Mutating an antibody Fv against acyl carrier protein

The target is acyl carrier protein: MNTLTLAELIAQLQQAFAGFLGMDPAEVNPNASIKELGMDSLTAVELAIDIEDRLGVSLFLTDFTGRETIAGLAASFLEERVA

The starting Fv, numbered sequentially along each chain, is: VH: EVQLVQSGAEVKKPGASVKVSCKASGYIFTDFQMYWVRQAPGQGLEWIGEINPYYGKTNFNEKFKSRATLTVDTSTSTAYLELSSLRSEDTAVYYCARGGFLKYWGQGTLVTVSS VL: DIQMTQSPSSLSASVGDRVTITCKASQNIGSELAWFQQKPGKAPKGLIRSASKLQSGVPSRFSGSGSGTDFTLTISSLQPEDFATYYCQQLFSDPLTFGQGTKVEIK

Here is the predicted structure of the unmutated complex.
Amino acid sequence: MNTLTLAELIAQLQQAFAGFLGMDPAEVNPNASIKELGMDSLTAVELAIDIEDRLGVSLFLTDFTGRETIAGLAASFLEERVA
Amino acid sequence: EVQLVQSGAEVKKPGASVKVSCKASGYIFTDFQMYWVRQAPGQGLEWIGEINPYYGKTNFNEKFKSRATLTVDTSTSTAYLELSSLRSEDTAVYYCARGGFLKYWGQGTLVTVSS
Amino acid sequence: DIQMTQSPSSLSASVGDRVTITCKASQNIGSELAWFQQKPGKAPKGLIRSASKLQSGVPSRFSGSGSGTDFTLTISSLQPEDFATYYCQQLFSDPLTFGQGTKVEIK
């Protein structure tokens, strides 16, 4: 089982968001909010389901409010895994 | 552990300004927006605004936009709320809260505005 | 602005009772709703996020349900430490707004 670092999880989230946003993954700003990236809440939920399926992660990505950043989502996920 | 520690209580006269600090620890400060919320005595909660500490970008409740300033100092992991042109109805406990899941709140800062 | 209306404004209940608090939004907010508990002299504490997701460390007697405009916080068996004021908050659009609060009193 591979343990993801914060940086690796951020990069994987950037990759996933880039697919839905039609962007180069490196240009997906991990510190902008989901709403600032142009992602509506329905699309964000669909993306969260896709990420959970691909990464085998079940908890926090299905409850986007759109105010989160990729960096904050990654950090929150790692905080909850430690608990 | 995640902690948000706010500055102490303030007493101000009408027309003055107040600056409340919120020092964060236990997480990467720039990863989460910081929210500011107030609660007048015996009343409910009111959102003032938020700041993205990475960019300094702010969003405000329109009610406060002309009088409120949100800033951060990333070198000290500290967020600031400044509220100017104080009135007696600004008497409240002012809270910072970390964005994301809104799980972590500061202890509150009582600001009393009296003539 | 999205108005959040809680019912009831206050209630009295005995230890062991099932308590239900409702929150109505003035427009569809999907599931972008949080519940908070606040005890006198203390900061609010997050209970529920995304309408139904329990925050870590929150006892399982707390649950949330609903979507769209109608939301419910339930305490399945009220405990003495649950005496507090409860708030809902929408996170769908700016300005973020809170319900007016529901005070839960013992007896």

All structures and outcomes described here are computational predictions, and none comes from an experiment.

The first candidate combines heavy-chain R98H in CDR-H3 with light-chain S56H in CDR-L2. Its parent, the starting Fv, has no reliably predicted placement on the target, so neither old residue has known partners. The candidate ranks worse and is likewise unplaced, leaving no contacts to explain why.

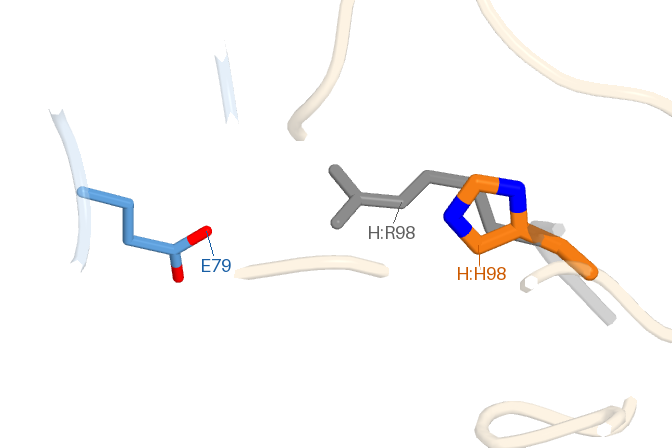
Heavy-chain R98H and target Glu79, with the old side chain in gray, the new in orange and the target's residues in blue. Here and below, any dashes link polar atoms that lie close in one sampled model; the text goes by what most predictions agree on, which may be fewer bonds.

Light-chain L91S and D94W together remove a hydrophobic side chain and an acid from CDR-L3, neither with assignable contacts. This pair ranks worse than the parent, and its binding mode stays uncertain.

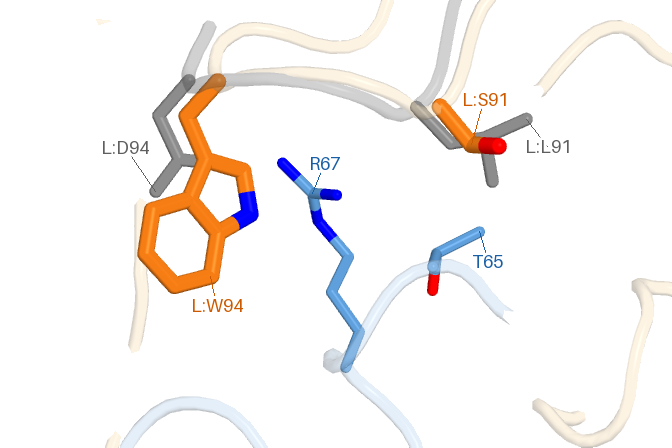
Light-chain L91S and D94W with target Thr65 and Arg67.

Heavy-chain R98V and light-chain S56E make the same unplaced parent more negative. The result ranks worse. With no dependable model of the complex, the loss cannot be traced to either mutation.

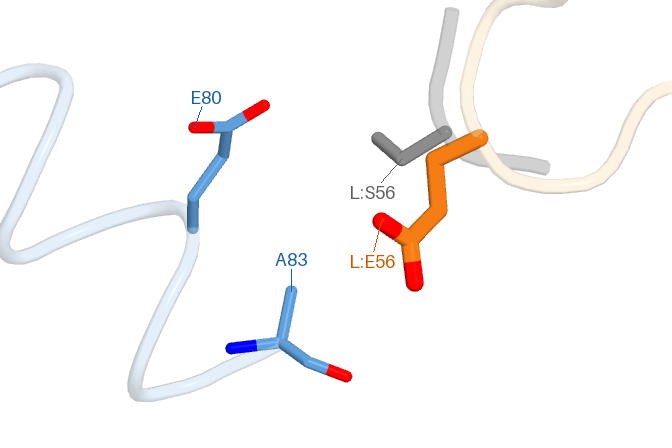
Light-chain S56E with target Glu80 and Ala83.

Light-chain L96W puts a bulky indole in place of a CDR-L3 leucine whose partners are unknown. The candidate ranks worse, again without a convincing position on the target.

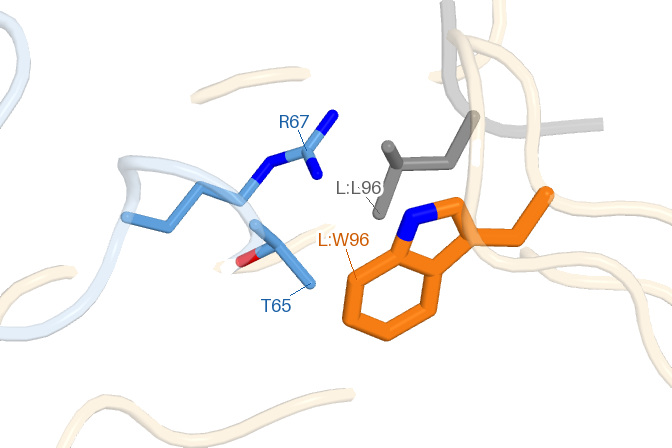
Light-chain L96W with target Thr65 and Arg67.

Light-chain S31W enlarges a CDR-L1 serine, also without assignable partners. It ranks better and becomes the parent. The complex now has a credible arrangement, with Trp31 against target Leu61 and Thr62. The broad ring probably supplies a nonpolar anchor that serine is too small to offer.

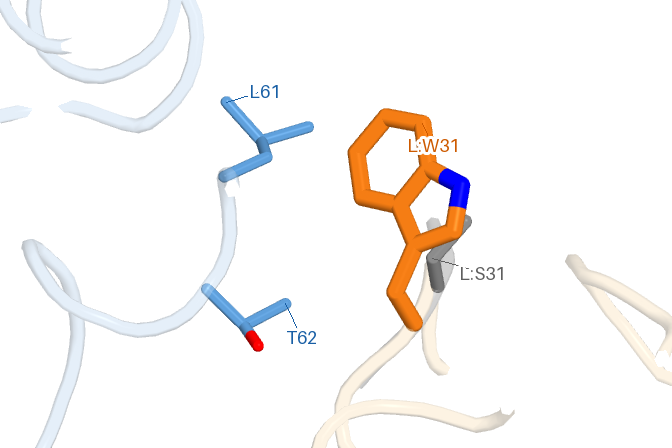
Light-chain S31W with target Leu61 and Thr62.

In this parent, light-chain Leu96 rests against Arg67 in a target loop. Changing it by L96Y gives a candidate that ranks far worse, and the predicted placement becomes unreliable. Both tyrosine and tryptophan fare poorly here, suggesting little room for an aromatic ring.

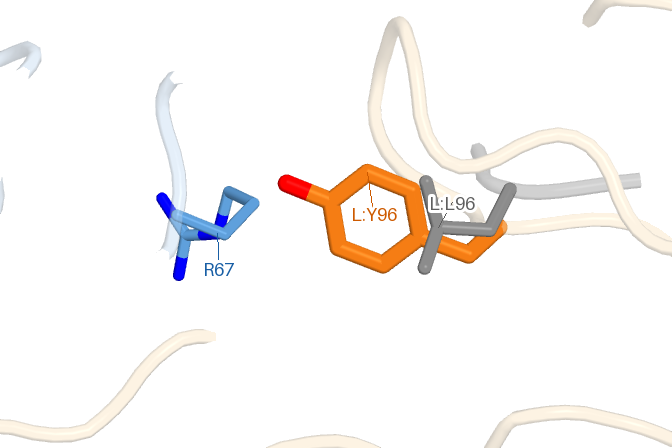
Light-chain L96Y with target Arg67.

Heavy-chain F32N replaces a CDR-H1 ring lying on Gly72 and Ala75 of a target helix. The ranking is essentially unchanged, and the parent stays. Asn32 only grazes Gly72 and Ser76, but heavy-chain Gln33 gains a hydrogen bond to the target's Arg67 backbone, and heavy-chain Phe101 trades target Glu68 for Ser76 and Phe77. These adjustments may offset the lost packing.

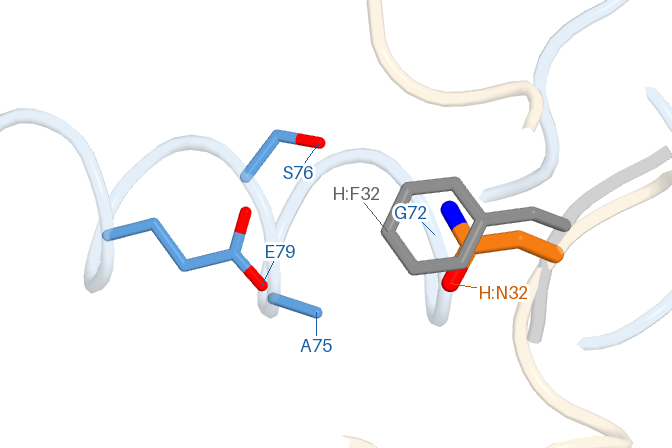
Heavy-chain F32N with target Gly72, Ala75, Ser76 and Glu79.

Heavy-chain R98Y removes an arginine that forms a salt bridge with target Glu79. This candidate ranks far worse and has no trustworthy placement. Histidine, valine and tyrosine all give up arginine's full positive charge, so that charge plausibly matters, although only tyrosine is tested alone.

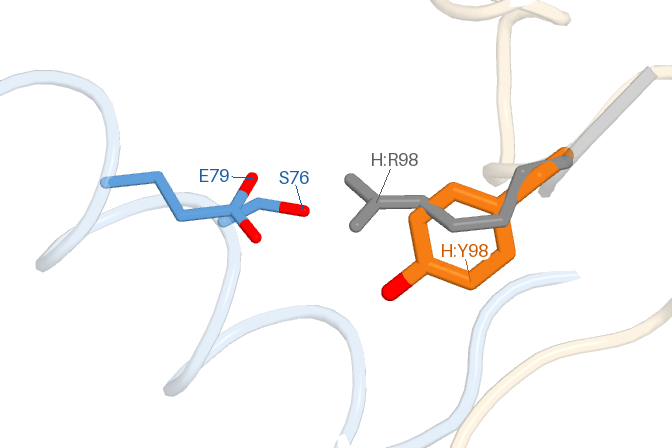
Heavy-chain R98Y, laid onto the parent's pose, with target Ser76 and Glu79.

The next candidate pairs heavy-chain Y35M, at a tyrosine that just brushes target Arg67, with light-chain K53V, at a lysine lying against target Phe60. It ranks about level with the parent and is not kept. Met35 has no persistent partner, while Val53 still meets Phe60, suggesting that this contact needs only nonpolar surface.

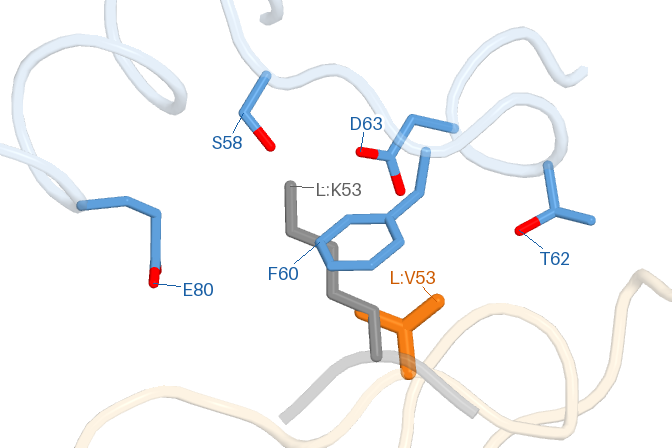
Light-chain K53V with target Ser58, Phe60, Thr62, Asp63 and Glu80.

Heavy-chain D31Y and E50D are made together. Asp31 touches target Ala71 and makes backbone hydrogen bonds with Thr69 and Gly72, while Glu50, in CDR-H2, forms a salt bridge with target Arg67. The pair ranks better, and both mutations are carried forward. Tyr31 gives up the Gly72 bond but reaches Leu6 and Ile10, a hydrophobic helical patch that should suit a ring more than a carboxylate. Asp50 keeps the salt bridge. This comparison cannot divide the credit between them.

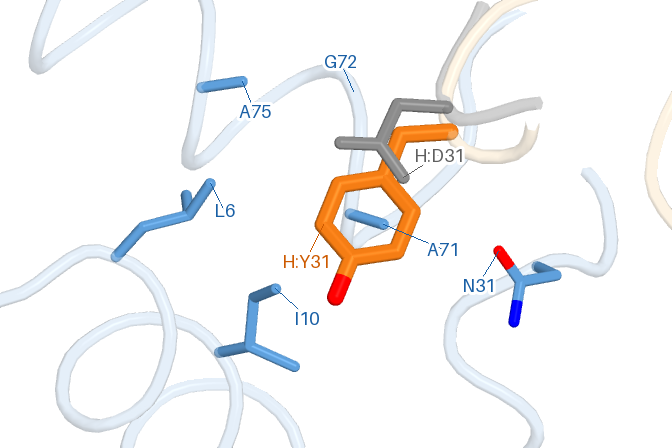
Heavy-chain D31Y with target Leu6, Ile10, Asn31, Ala71, Gly72 and Ala75.

Heavy-chain Q33Y alters a CDR-H1 glutamine that only skims target Arg67. Ranking better, this candidate becomes the new parent. Tyr33 lies against Arg67 and Thr69, and heavy-chain Asp50 and Asn59 close in on the arginine as light-chain Leu96 lets go. The flat ring probably helps enclose the arginine's long side chain beside its acidic partner.

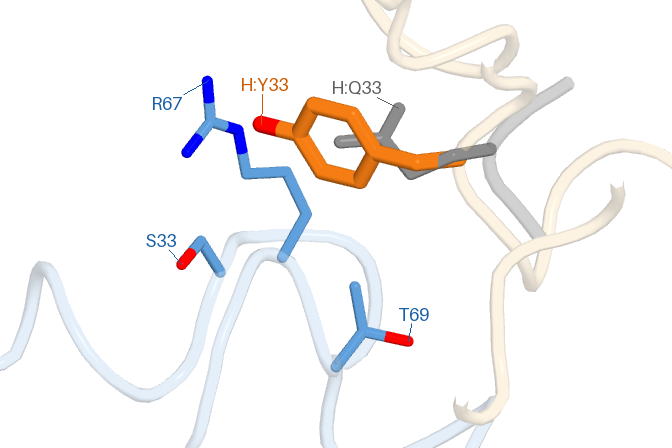
Heavy-chain Q33Y with target Ser33, Arg67 and Thr69.

Heavy-chain Y33E replaces that ring, while F101W enlarges a CDR-H3 residue that contacts target Asp63, Glu68 and Leu73 and hydrogen-bonds to Glu68 through its backbone. Together they rank far worse. Glu33 hardly reaches Arg67, heavy-chain Asp50 and Asn59 no longer pack against it, and Trp101 exchanges Glu68 for Ser76. An opposite charge may be a poor substitute for ring packing, though either mutation could be responsible.

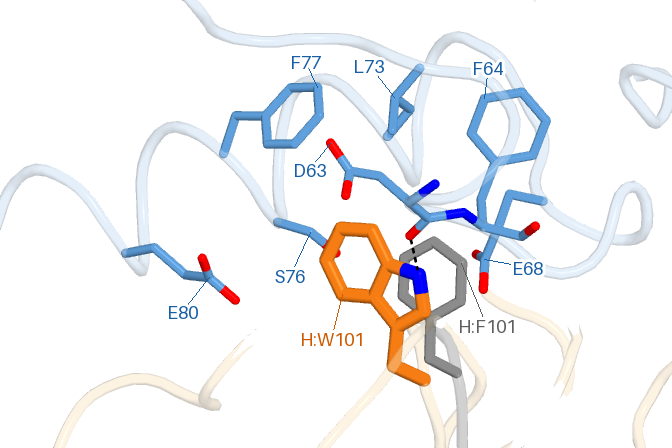
Heavy-chain F101W with target Asp63, Phe64, Glu68, Leu73, Ser76, Phe77 and Glu80.

Heavy-chain D50E restores the longer acid where Asp50 both packs and pairs with target Arg67. The reversion ranks worse. Glu50 retains those interactions, but heavy-chain Asn59 loses Arg67 to light-chain Leu96, and light-chain Glu32 and Ser50 lose target Thr65 and Thr62, respectively. The shorter aspartate appears to let the surrounding loops sit closer in this parent.

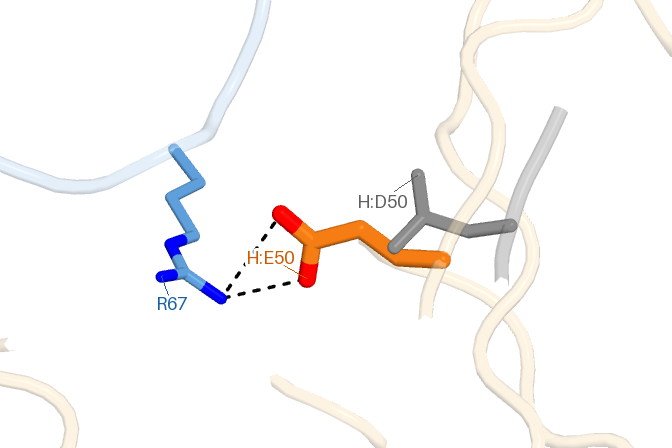
Heavy-chain D50E with target Arg67.

Heavy-chain Y33R takes the ring off target Arg67 and Thr69, and light-chain F92G alters a residue whose backbone hydrogen-bonds to target Lys35. The candidate ranks far worse than its parent. Arg33 makes only glancing contact with Glu36 and Arg67, and Gly92 has no lasting partner. As with Glu33, the packing around Arg67 loosens, consistent with a preference for a ring, although glycine's flexibility may also contribute.

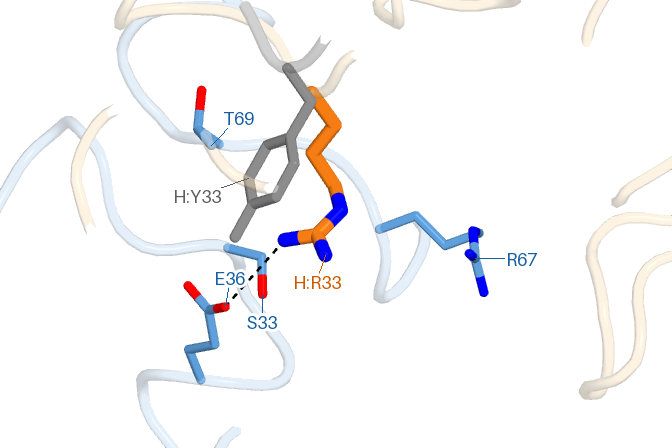
Heavy-chain Y33R with target Ser33, Glu36, Arg67 and Thr69.

Heavy-chain Y55N shortens a CDR-H2 tyrosine that hydrogen-bonds to target Asn29 and rests on Ala32. It comes with light-chain D94Y, which removes a salt bridge to target Arg67. This combination ranks worse. Asn55 falls out of regular contact, and although Tyr94 lies against Arg67, heavy-chain Tyr33 and Asp50 both lose their hold on it. Lost reach and lost charge pairing are both plausible causes.

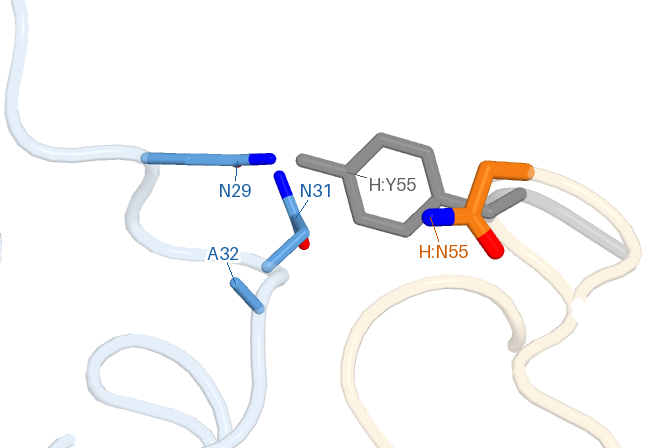
Heavy-chain Y55N with target Asn29, Asn31 and Ala32.

Heavy-chain F32W enlarges the ring on target Gly72 and Ala75, and heavy-chain K57N replaces a CDR-H2 lysine that packs and forms a salt bridge with target Glu36. The candidate ranks better, and both mutations are kept. Trp32 covers the same small residues, and Asn57 hydrogen-bonds to Glu36. Heavy-chain Tyr33 gains hydrogen bonds to target Ser33 and Glu36, and heavy-chain Thr30 to target Asn31, while heavy-chain Phe101 leaves target Glu68. The wider polar network may outweigh the lost salt bridge, but neither mutation is tested alone.

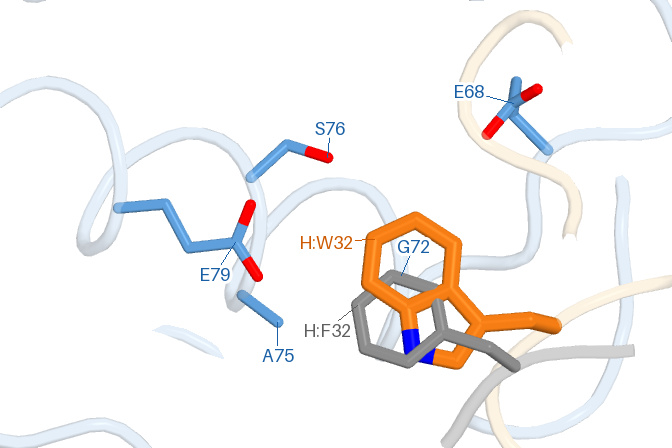
Heavy-chain F32W with target Glu68, Gly72, Ala75, Ser76 and Glu79.

This candidate is the best overall, ranking far better than the starting Fv, with a confidently predicted interface. It carries light-chain S31W and heavy-chain D31Y, F32W, Q33Y, E50D and K57N.

Its sequence is: VH: EVQLVQSGAEVKKPGASVKVSCKASGYIFTYWYMYWVRQAPGQGLEWIGDINPYYGNTNFNEKFKSRATLTVDTSTSTAYLELSSLRSEDTAVYYCARGGFLKYWGQGTLVTVSS VL: DIQMTQSPSSLSASVGDRVTITCKASQNIGWELAWFQQKPGKAPKGLIRSASKLQSGVPSRFSGSGSGTDFTLTISSLQPEDFATYYCQQLFSDPLTFGQGTKVEIK

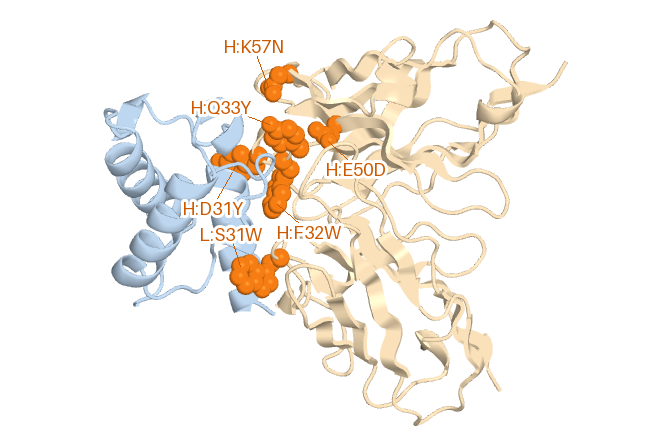
The final complex, with the target in pale blue, the binder in pale orange and side chains that differ from the start as orange spheres.

The predictions favor a binder that surrounds target Arg67 with an aromatic ring at heavy-chain 33, a short acid at heavy-chain 50 and another acid at light-chain 94. They also favor tryptophan at light-chain 31, against target Thr62. Aromatics at heavy-chain 31 and 32 cover the target's helical surface around Ile10, Ala71, Gly72 and Ala75, although their individual benefit is unresolved and position 32 tolerates asparagine.

Elsewhere the modelled interface is polar. Heavy-chain Asn52, Tyr54, Tyr55 and Asn57 supply hydrogen bonds to the target surface formed by Asn29, Asn31 and Glu36. Basic side chains meet the target's acids, with heavy-chain Lys103 at Glu79 and light-chain Arg49 at Asp63 and Glu80. The predictions argue against replacing heavy-chain Arg98, lengthening the acid at heavy-chain 50 or placing an aromatic at light-chain 96 and, on the weaker evidence of paired mutations, against a charge at heavy-chain 33 or the loss of heavy-chain Tyr55 or light-chain Asp94.